The target is a bacterial DUF3467 domain-containing protein.

Target sequence: MEQEAKSQQIQMQADEMTLQGKYSNLVKITHTSEEFWLDFIAILPEPRVGKLLSRVIVSPAHAKRILRVLHENIRKYEETFGGIKESAEPSPKVEIVH

Starting minibinder sequence: SDNEEHISYVADRGNEINITIRRLPDGIVEIEVRARGAGRDEPTIATVRVRPGEPVTIRVTFSPDMAIVIFMQVN

The two are predicted to dock like this:
Amino acid sequence: MEQEAKSQQIQMQADEMTLQGKYSNLVKITHTSEEFWLDFIAILPEPRVGKLLSRVIVSPAHAKRILRVLHENIRKYEETFGGIKESAEPSPKVEIVH
Amino acid sequence: SDNEEHISYVADRGNEINITIRRLPDGIVEIEVRARGAGRDEPTIATVRVRPGEPVTIRVTFSPDMAIVIFMQVN
């Protein structure tokens, strides 16, 4: 496939599976000094297992820009559709066995 | 930093788990777990110190029907 770059336009190319997208209900974020890893995971109802759907690796600066754009888009969403509701839950219990 | 690692888990219900792993001067590994239920400001915090390579199981229970179990081994 060829990218159209003659006038510095960016042409998006994606296969059918990528265009369908994946639903994630758990994200794992870790970093080093050089990279942020964004792991998108699906916790399946049966069996109860986490499946890694996609790992996206970005620079720290890019992660910061992603955060800014996401925050701005959430703000615009809430202005249009009302506040996003999140259920309050009890304080969690943490147990460590070693 | 080189002596700290950070791992964050965020579920779509808004539950958060933040783990900080530190290597102490004597080679002991300190694992701090901060867990926050959806819509809460204050985390539940637990800390353990282990030797490198010692297997660790972390269970974070958010409700009777929801727990996340993390198995780790830090070298």
């Amino acid at each position: 496939m060829e990218q159209e770059a003659k006038s510095q336009q960016i042409q998006m190319q994606a296969d059918e599976m990528t265009l369908q997208g994946k639903y994630s209900n758990l994200v794992k974020i870790t970093h080093t000094s050089e990279e942020f890893w964004l792991d998108f995971i699906a916790i399946l109802p049966e069996p109860r297992v986490g499946k890694l759907l996609s790992r996206v690796i970005v620079s720290p600066a890019h992660a910061k820009r992603i955060l800014r754009v996401l925050h701005e888009n959430i703000r615009k969403y809430e202005e249009t559709f009302g506040g996003i509701k999140e259920s309050a839950e009890p304080s969690p219990k943490v147990e460590i066995v070693h | 930093s080189d002596n700290e690692e950070h791992i964050s888990y965020v579920a779509d219900r808004g539950n958060e788990i933040n783990i900080t792993i530190r290597r102490l001067p004597d080679g002991i590994v300190e694992i701090e777990v901060r867990a926050r239920g959806a819509g809460r400001d204050e985390p539940t915090i637990a800390t353990v110190r282990v030797r490198p390579g010692e297997p660790v199981t972390i269970r974070v229970t958010f409700s009777p029907d929801m727990a996340i179990v993390i198995f780790m081994q830090v070298n």

All structures and outcomes described here were computed by a model, and none was measured in an experiment.

The first mutant combined Y9F and A11P in the binder's first strand and was predicted to bind worse than the starting design. Tyr9 had rested against the target's Leu26 and Lys28, while Ala11 only grazed Asn25 and Leu26. The mutant could not be placed reliably on the target. Proline, which lacks a backbone NH, may have distorted the strand, though the lost tyrosine hydroxyl could also have mattered.

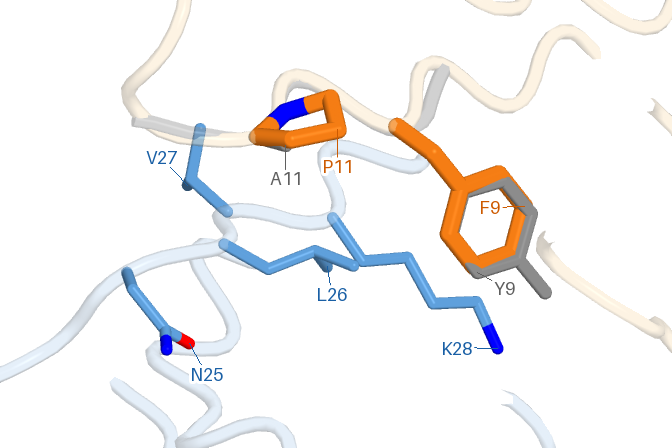
Y9F and A11P near target Asn25, Leu26, Val27 and Lys28, with old side chains in gray, new ones in orange and target residues in blue. The close-ups each come from a single predicted structure, whose polar contacts are dashed; a bond that most other predictions lack is treated as absent in the text.

V50M with V60Y was strongly disfavored by the calculation. In the binder's fourth and fifth strands, Val50 had leaned on target His98 and Val60 on target Val94. No dependable complex emerged. Either larger side chain might have crowded a space suited to compact valine.

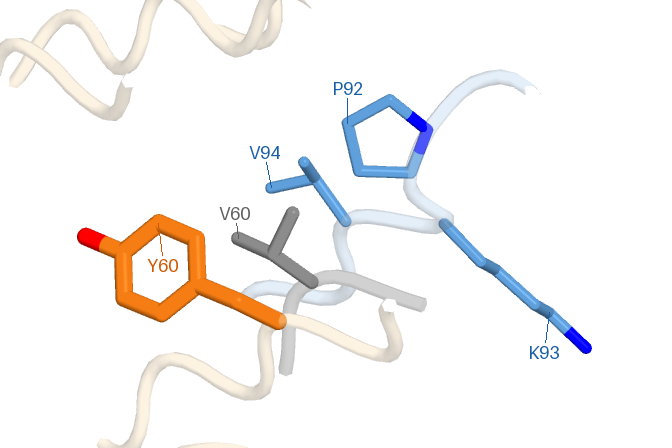
V60Y beside target Pro92, Lys93 and Val94.

G14Y, in the second strand, gave a mutant less likely to bind, by the model. Gly14 had scarcely touched target Glu86, and the mutant's position was uncertain, so the contacts offered little explanation. Glycine may have allowed a backbone shape that tyrosine resists.

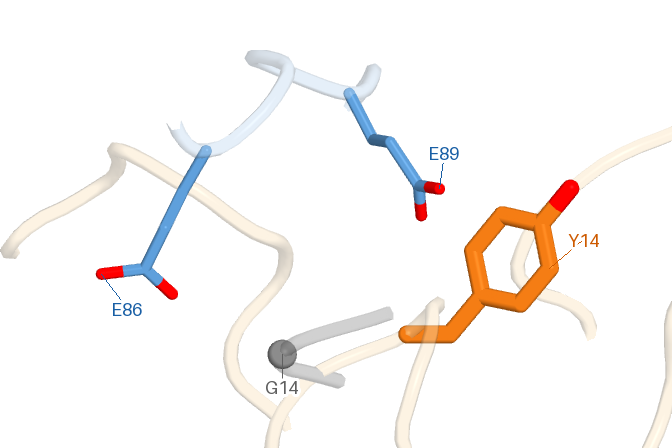
G14Y laid onto the earlier design's pose, near target Glu86 and Glu89.

The mutant carrying R36N and I58E was expected to be a much weaker binder. Arg36, in the third strand, had only brushed target Pro92, whereas Ile58, in the fifth, had packed against target Ile96. The model settled on no clear arrangement. Burying a carboxylate at a hydrophobic contact was a plausible cost, but the two substitutions were not separated.

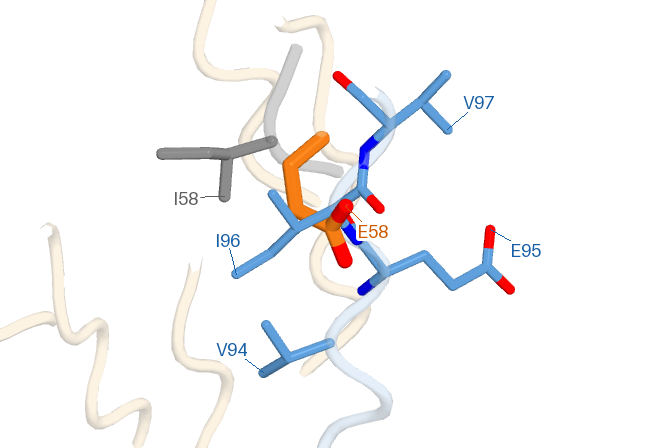
I58E laid onto the earlier design's pose, alongside target Val94, Glu95, Ile96 and Val97.

Next came H6P with G37A, which was predicted to bind more weakly. His6, in the first strand, had lain against target His31 and hydrogen-bonded through its backbone to Thr30. The loop residue Gly37 had been in marginal contact with target Pro90 and Pro92. Both substitutions restrict the backbone, which may be why no reliable binding geometry was found.

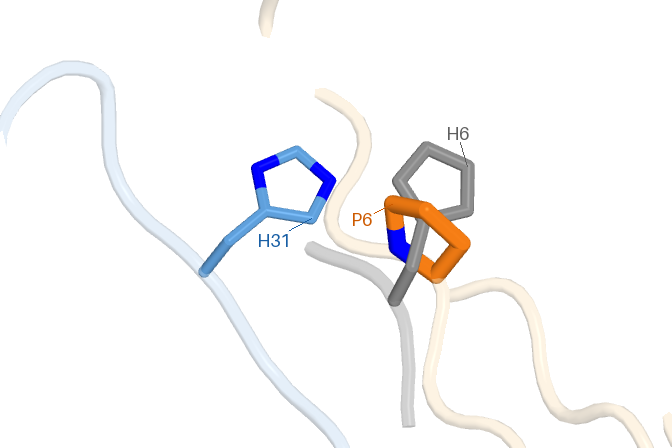
H6P next to target His31.

The calculation disfavored V60Q on its own, and could not position the mutant with confidence. Glutamine put a polar amide where binder Val60 had met target Val94. Together with the earlier tyrosine mutant, this suggested that the site prefers a small, nonpolar side chain.

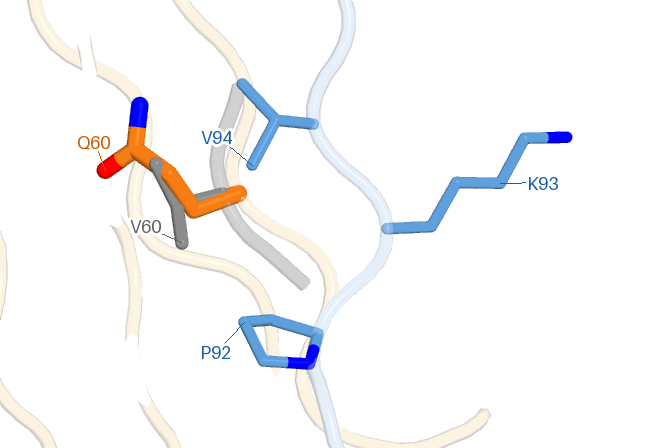
V60Q with target Pro92, Lys93 and Val94.

A38E together with R59D was predicted to bind far worse. Ala38, in a loop, had touched target Glu89 and shared a backbone hydrogen bond with it. Arg59, in the fifth strand, had paired backbone to backbone with target Glu95. The mutant's placement was unresolved, but each substitution added negative charge near a target glutamate, making repulsion a reasonable guess.

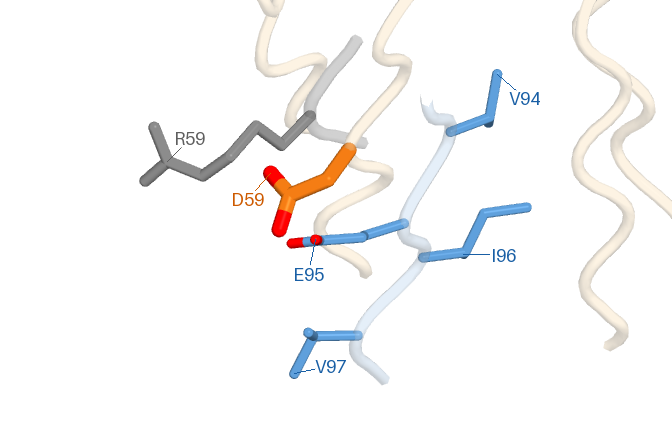
R59D laid onto the earlier design's pose, opposite target Val94, Glu95, Ile96 and Val97.

Pairing R13L with R59D made binding less likely, by the model. The binder's loop residue Arg13 had formed a salt bridge with target Glu89, which leucine cannot do, and aspartate again replaced the arginine opposite Glu95. There was no trustworthy structure to inspect. Losing two positive charges near acidic residues probably hurt, although neither loss was tested alone.

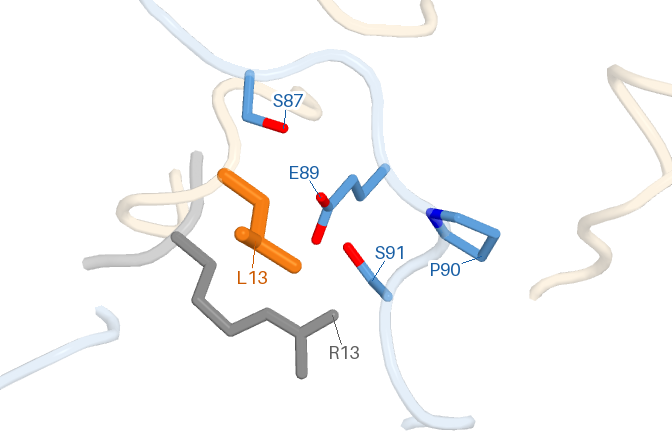
R13L near target Ser87, Glu89, Pro90 and Ser91.

H6K with V50I was expected to yield a weaker binder. Binder His6 and Val50 had each contacted a target histidine, His31 and His98 respectively, and the mutant could not be docked convincingly. Lysine lacks histidine's flat ring and isoleucine is bulkier than valine, so either might have fitted less snugly.

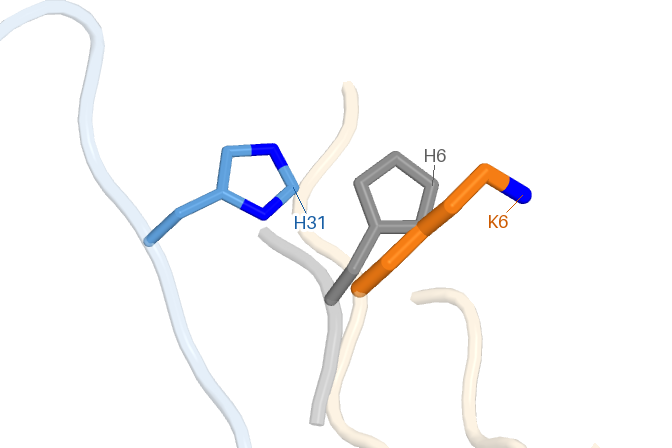
H6K beside target His31.

Y9I alone was predicted to bind worse, leaving the starting sequence still the working design. The complex became uncertain once the binder's ring against target Leu26 and Lys28 was gone. Tyrosine may cover the leucine and the lysine's hydrocarbon stem better than a shorter aliphatic side chain can.

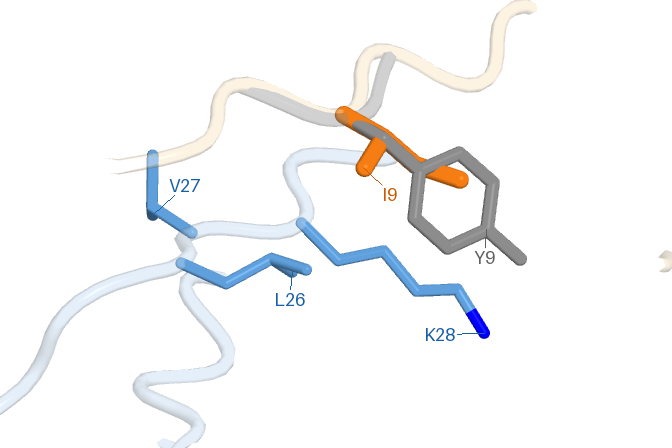
Y9I facing target Leu26, Val27 and Lys28.

E5Q with T47R was favored by the calculation and became the working design. In the first strand, Glu5 had made no consistent target contact, and Gln5 only skimmed Thr30. In the fourth, Arg47 grazed target Ile96, much as Thr47 had. These contacts did not explain the gain. Both substitutions made the binder's net charge more positive, which might suit the acidic residues along the target's tail.

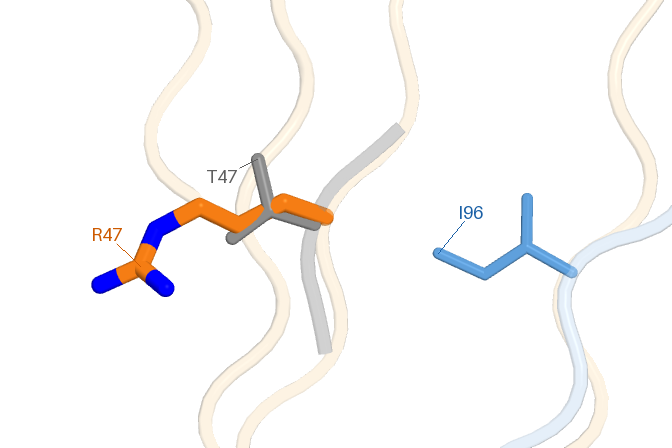
T47R near target Ile96.

F62W, added to that design, was predicted to bind much more tightly and was carried forward. Phe62, in the fifth strand, had packed against target Pro92, while Trp62 reached both Pro90 and Pro92. Binder Val60 also gained contact with Pro92, and Arg13 now lay against Glu89. Proline rings stack well on aromatic faces, so the broader indole probably suited this proline-rich loop.

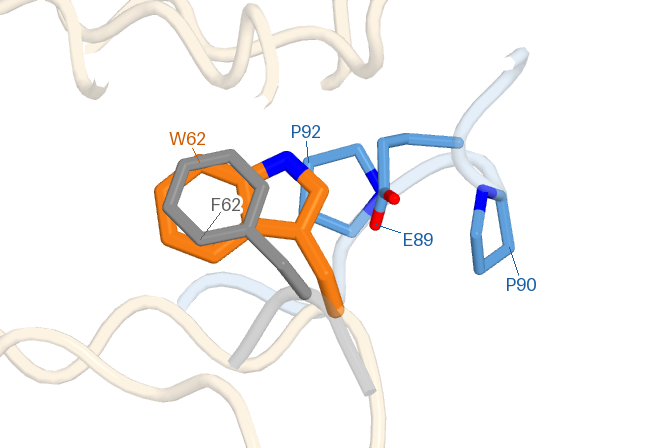
F62W with target Glu89, Pro90 and Pro92.

The combination of T57G and I58R was much less likely to bind than the working design, by the model. Binder Thr57 had paired through its backbone with target Val97, and Ile58 had packed on Ile96. No credible pose remained. Glycine may have loosened the fifth strand, while arginine, like glutamate before it, brought charge to a hydrophobic contact.

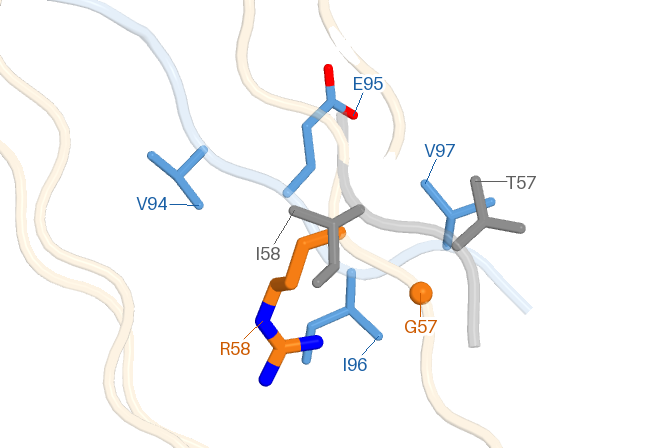
I58R and T57G along target Val94, Glu95, Ile96 and Val97.

N15L with I58W was expected to be a far weaker binder. In the second strand, Leu15 gave up Asn15's hydrogen bond to target Glu89 and touched Pro92 instead. Trp58 spread across target Val94 as well as Ile96. Nearby, binder Thr57 and Arg59 gained contact with Val97, and Arg59 formed a salt bridge with Glu95. However, binder Arg13 and Ala38 stopped packing on Glu89, and Ala46 lost Ile96. The new contacts may have come at the expense of a better overall fit, with either substitution possibly responsible.

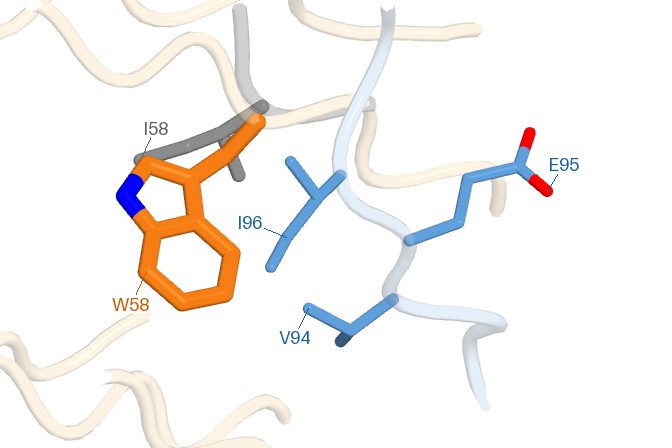
I58W against target Val94, Glu95 and Ile96.

The mutant with Y9L and N15E was disfavored by the calculation. Leu9 still touched target Leu26 and Lys28, though without an aromatic face. Glu15 pressed against target Glu89, replacing a hydrogen bond with two neighboring negative charges. Both repulsion and poorer packing were plausible causes.

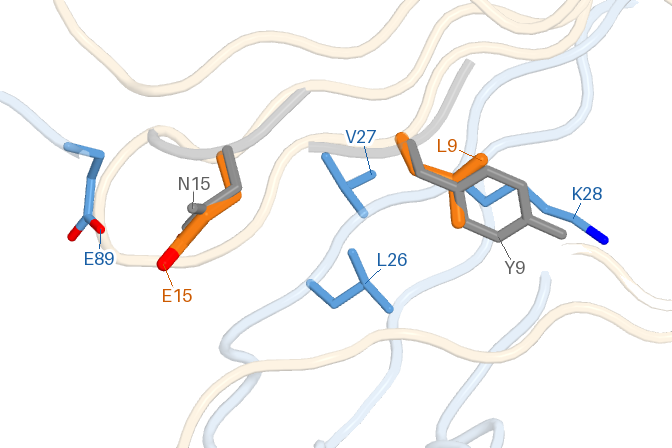
Y9L and N15E with target Leu26, Val27, Lys28 and Glu89.

N15K by itself was predicted to bind much more weakly. Binder Lys15 formed a salt bridge with target Glu89 in place of asparagine's hydrogen bond, so the contact alone did not explain the result. Since the leucine and glutamate mutants had also fared poorly, this position may depend on asparagine's small, neutral, polar side chain more than on complementary charge.

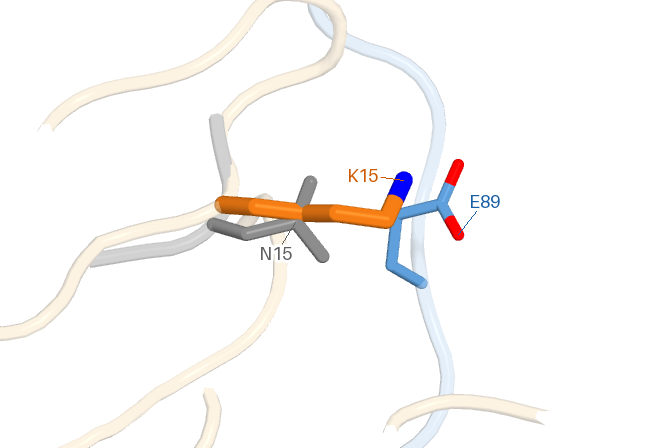
N15K next to target Glu89.

A11D with S63R was predicted to bind better, and both substitutions entered the working design. Asp11, like Ala11, only brushed target Asn25 and Leu26. In the fifth strand, Ser63 had lacked a stable target contact, whereas Arg63 made a salt bridge with Glu89 and packed on Pro90. Binder Asn15 lost its hydrogen bond to Glu89 but remained against it. Arg63 offered the more evident explanation, although it was not tested without Asp11.

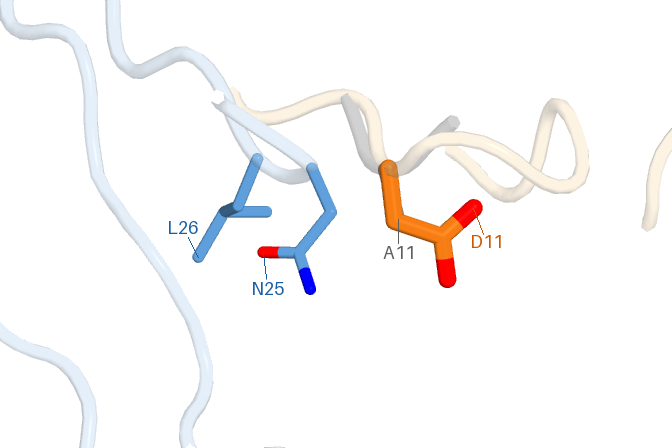
A11D near target Asn25 and Leu26.

That mutant was the best design overall. It carried E5Q, A11D, T47R, F62W and S63R, had a confidently modelled interface, and was predicted to bind far better than the starting design.

Final sequence: SDNEQHISYVDDRGNEINITIRRLPDGIVEIEVRARGAGRDEPTIARVRVRPGEPVTIRVTWRPDMAIVIFMQVN

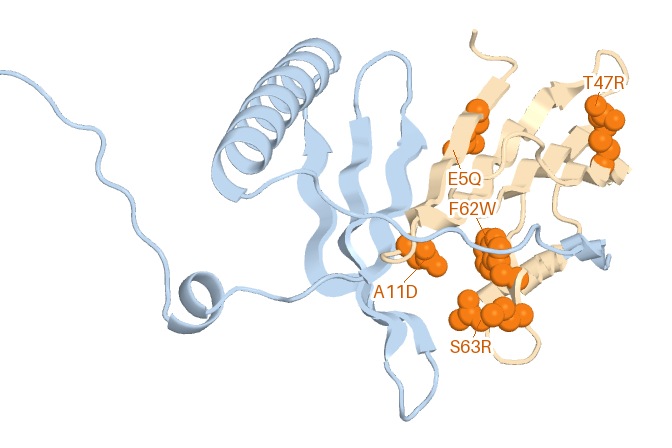
The final complex, with the target in pale blue, the binder in pale orange and the side chains that differ from the start as orange spheres.

For this target, the predictions favored a binder that paired backbones with two strands. Binder Ser8, Val10 and Asp12 ran along target Ile29, Val27 and Asn25, while Thr57, Arg59 and Thr61 ran along Val97, Glu95 and Lys93. On the first side, the favored designs kept Tyr9 over target Leu26 and Lys28, and His6 against His31. On the second, they kept compact hydrophobic residues, including Val33, Ala46, Val48, Val50, Ile58 and Val60, against target Val94, Ile96 and His98.

The clearest gain came from a broad aromatic side chain, tryptophan at binder position 62, covering target Pro90 and Pro92. Around target Glu89, the calculation favored arginines at 13 and 63 with asparagine retained at 15, where lysine was disfavored despite its salt bridge.

The predictions argued against a polar residue at 60, an aliphatic one at 9, and tyrosine in place of Gly14. More tentatively, because these substitutions came in pairs, they also argued against charge or extra bulk at 58, larger side chains at 50 and 60, acidic residues close to target Glu89 or Glu95, and proline or glycine in the pairing strands.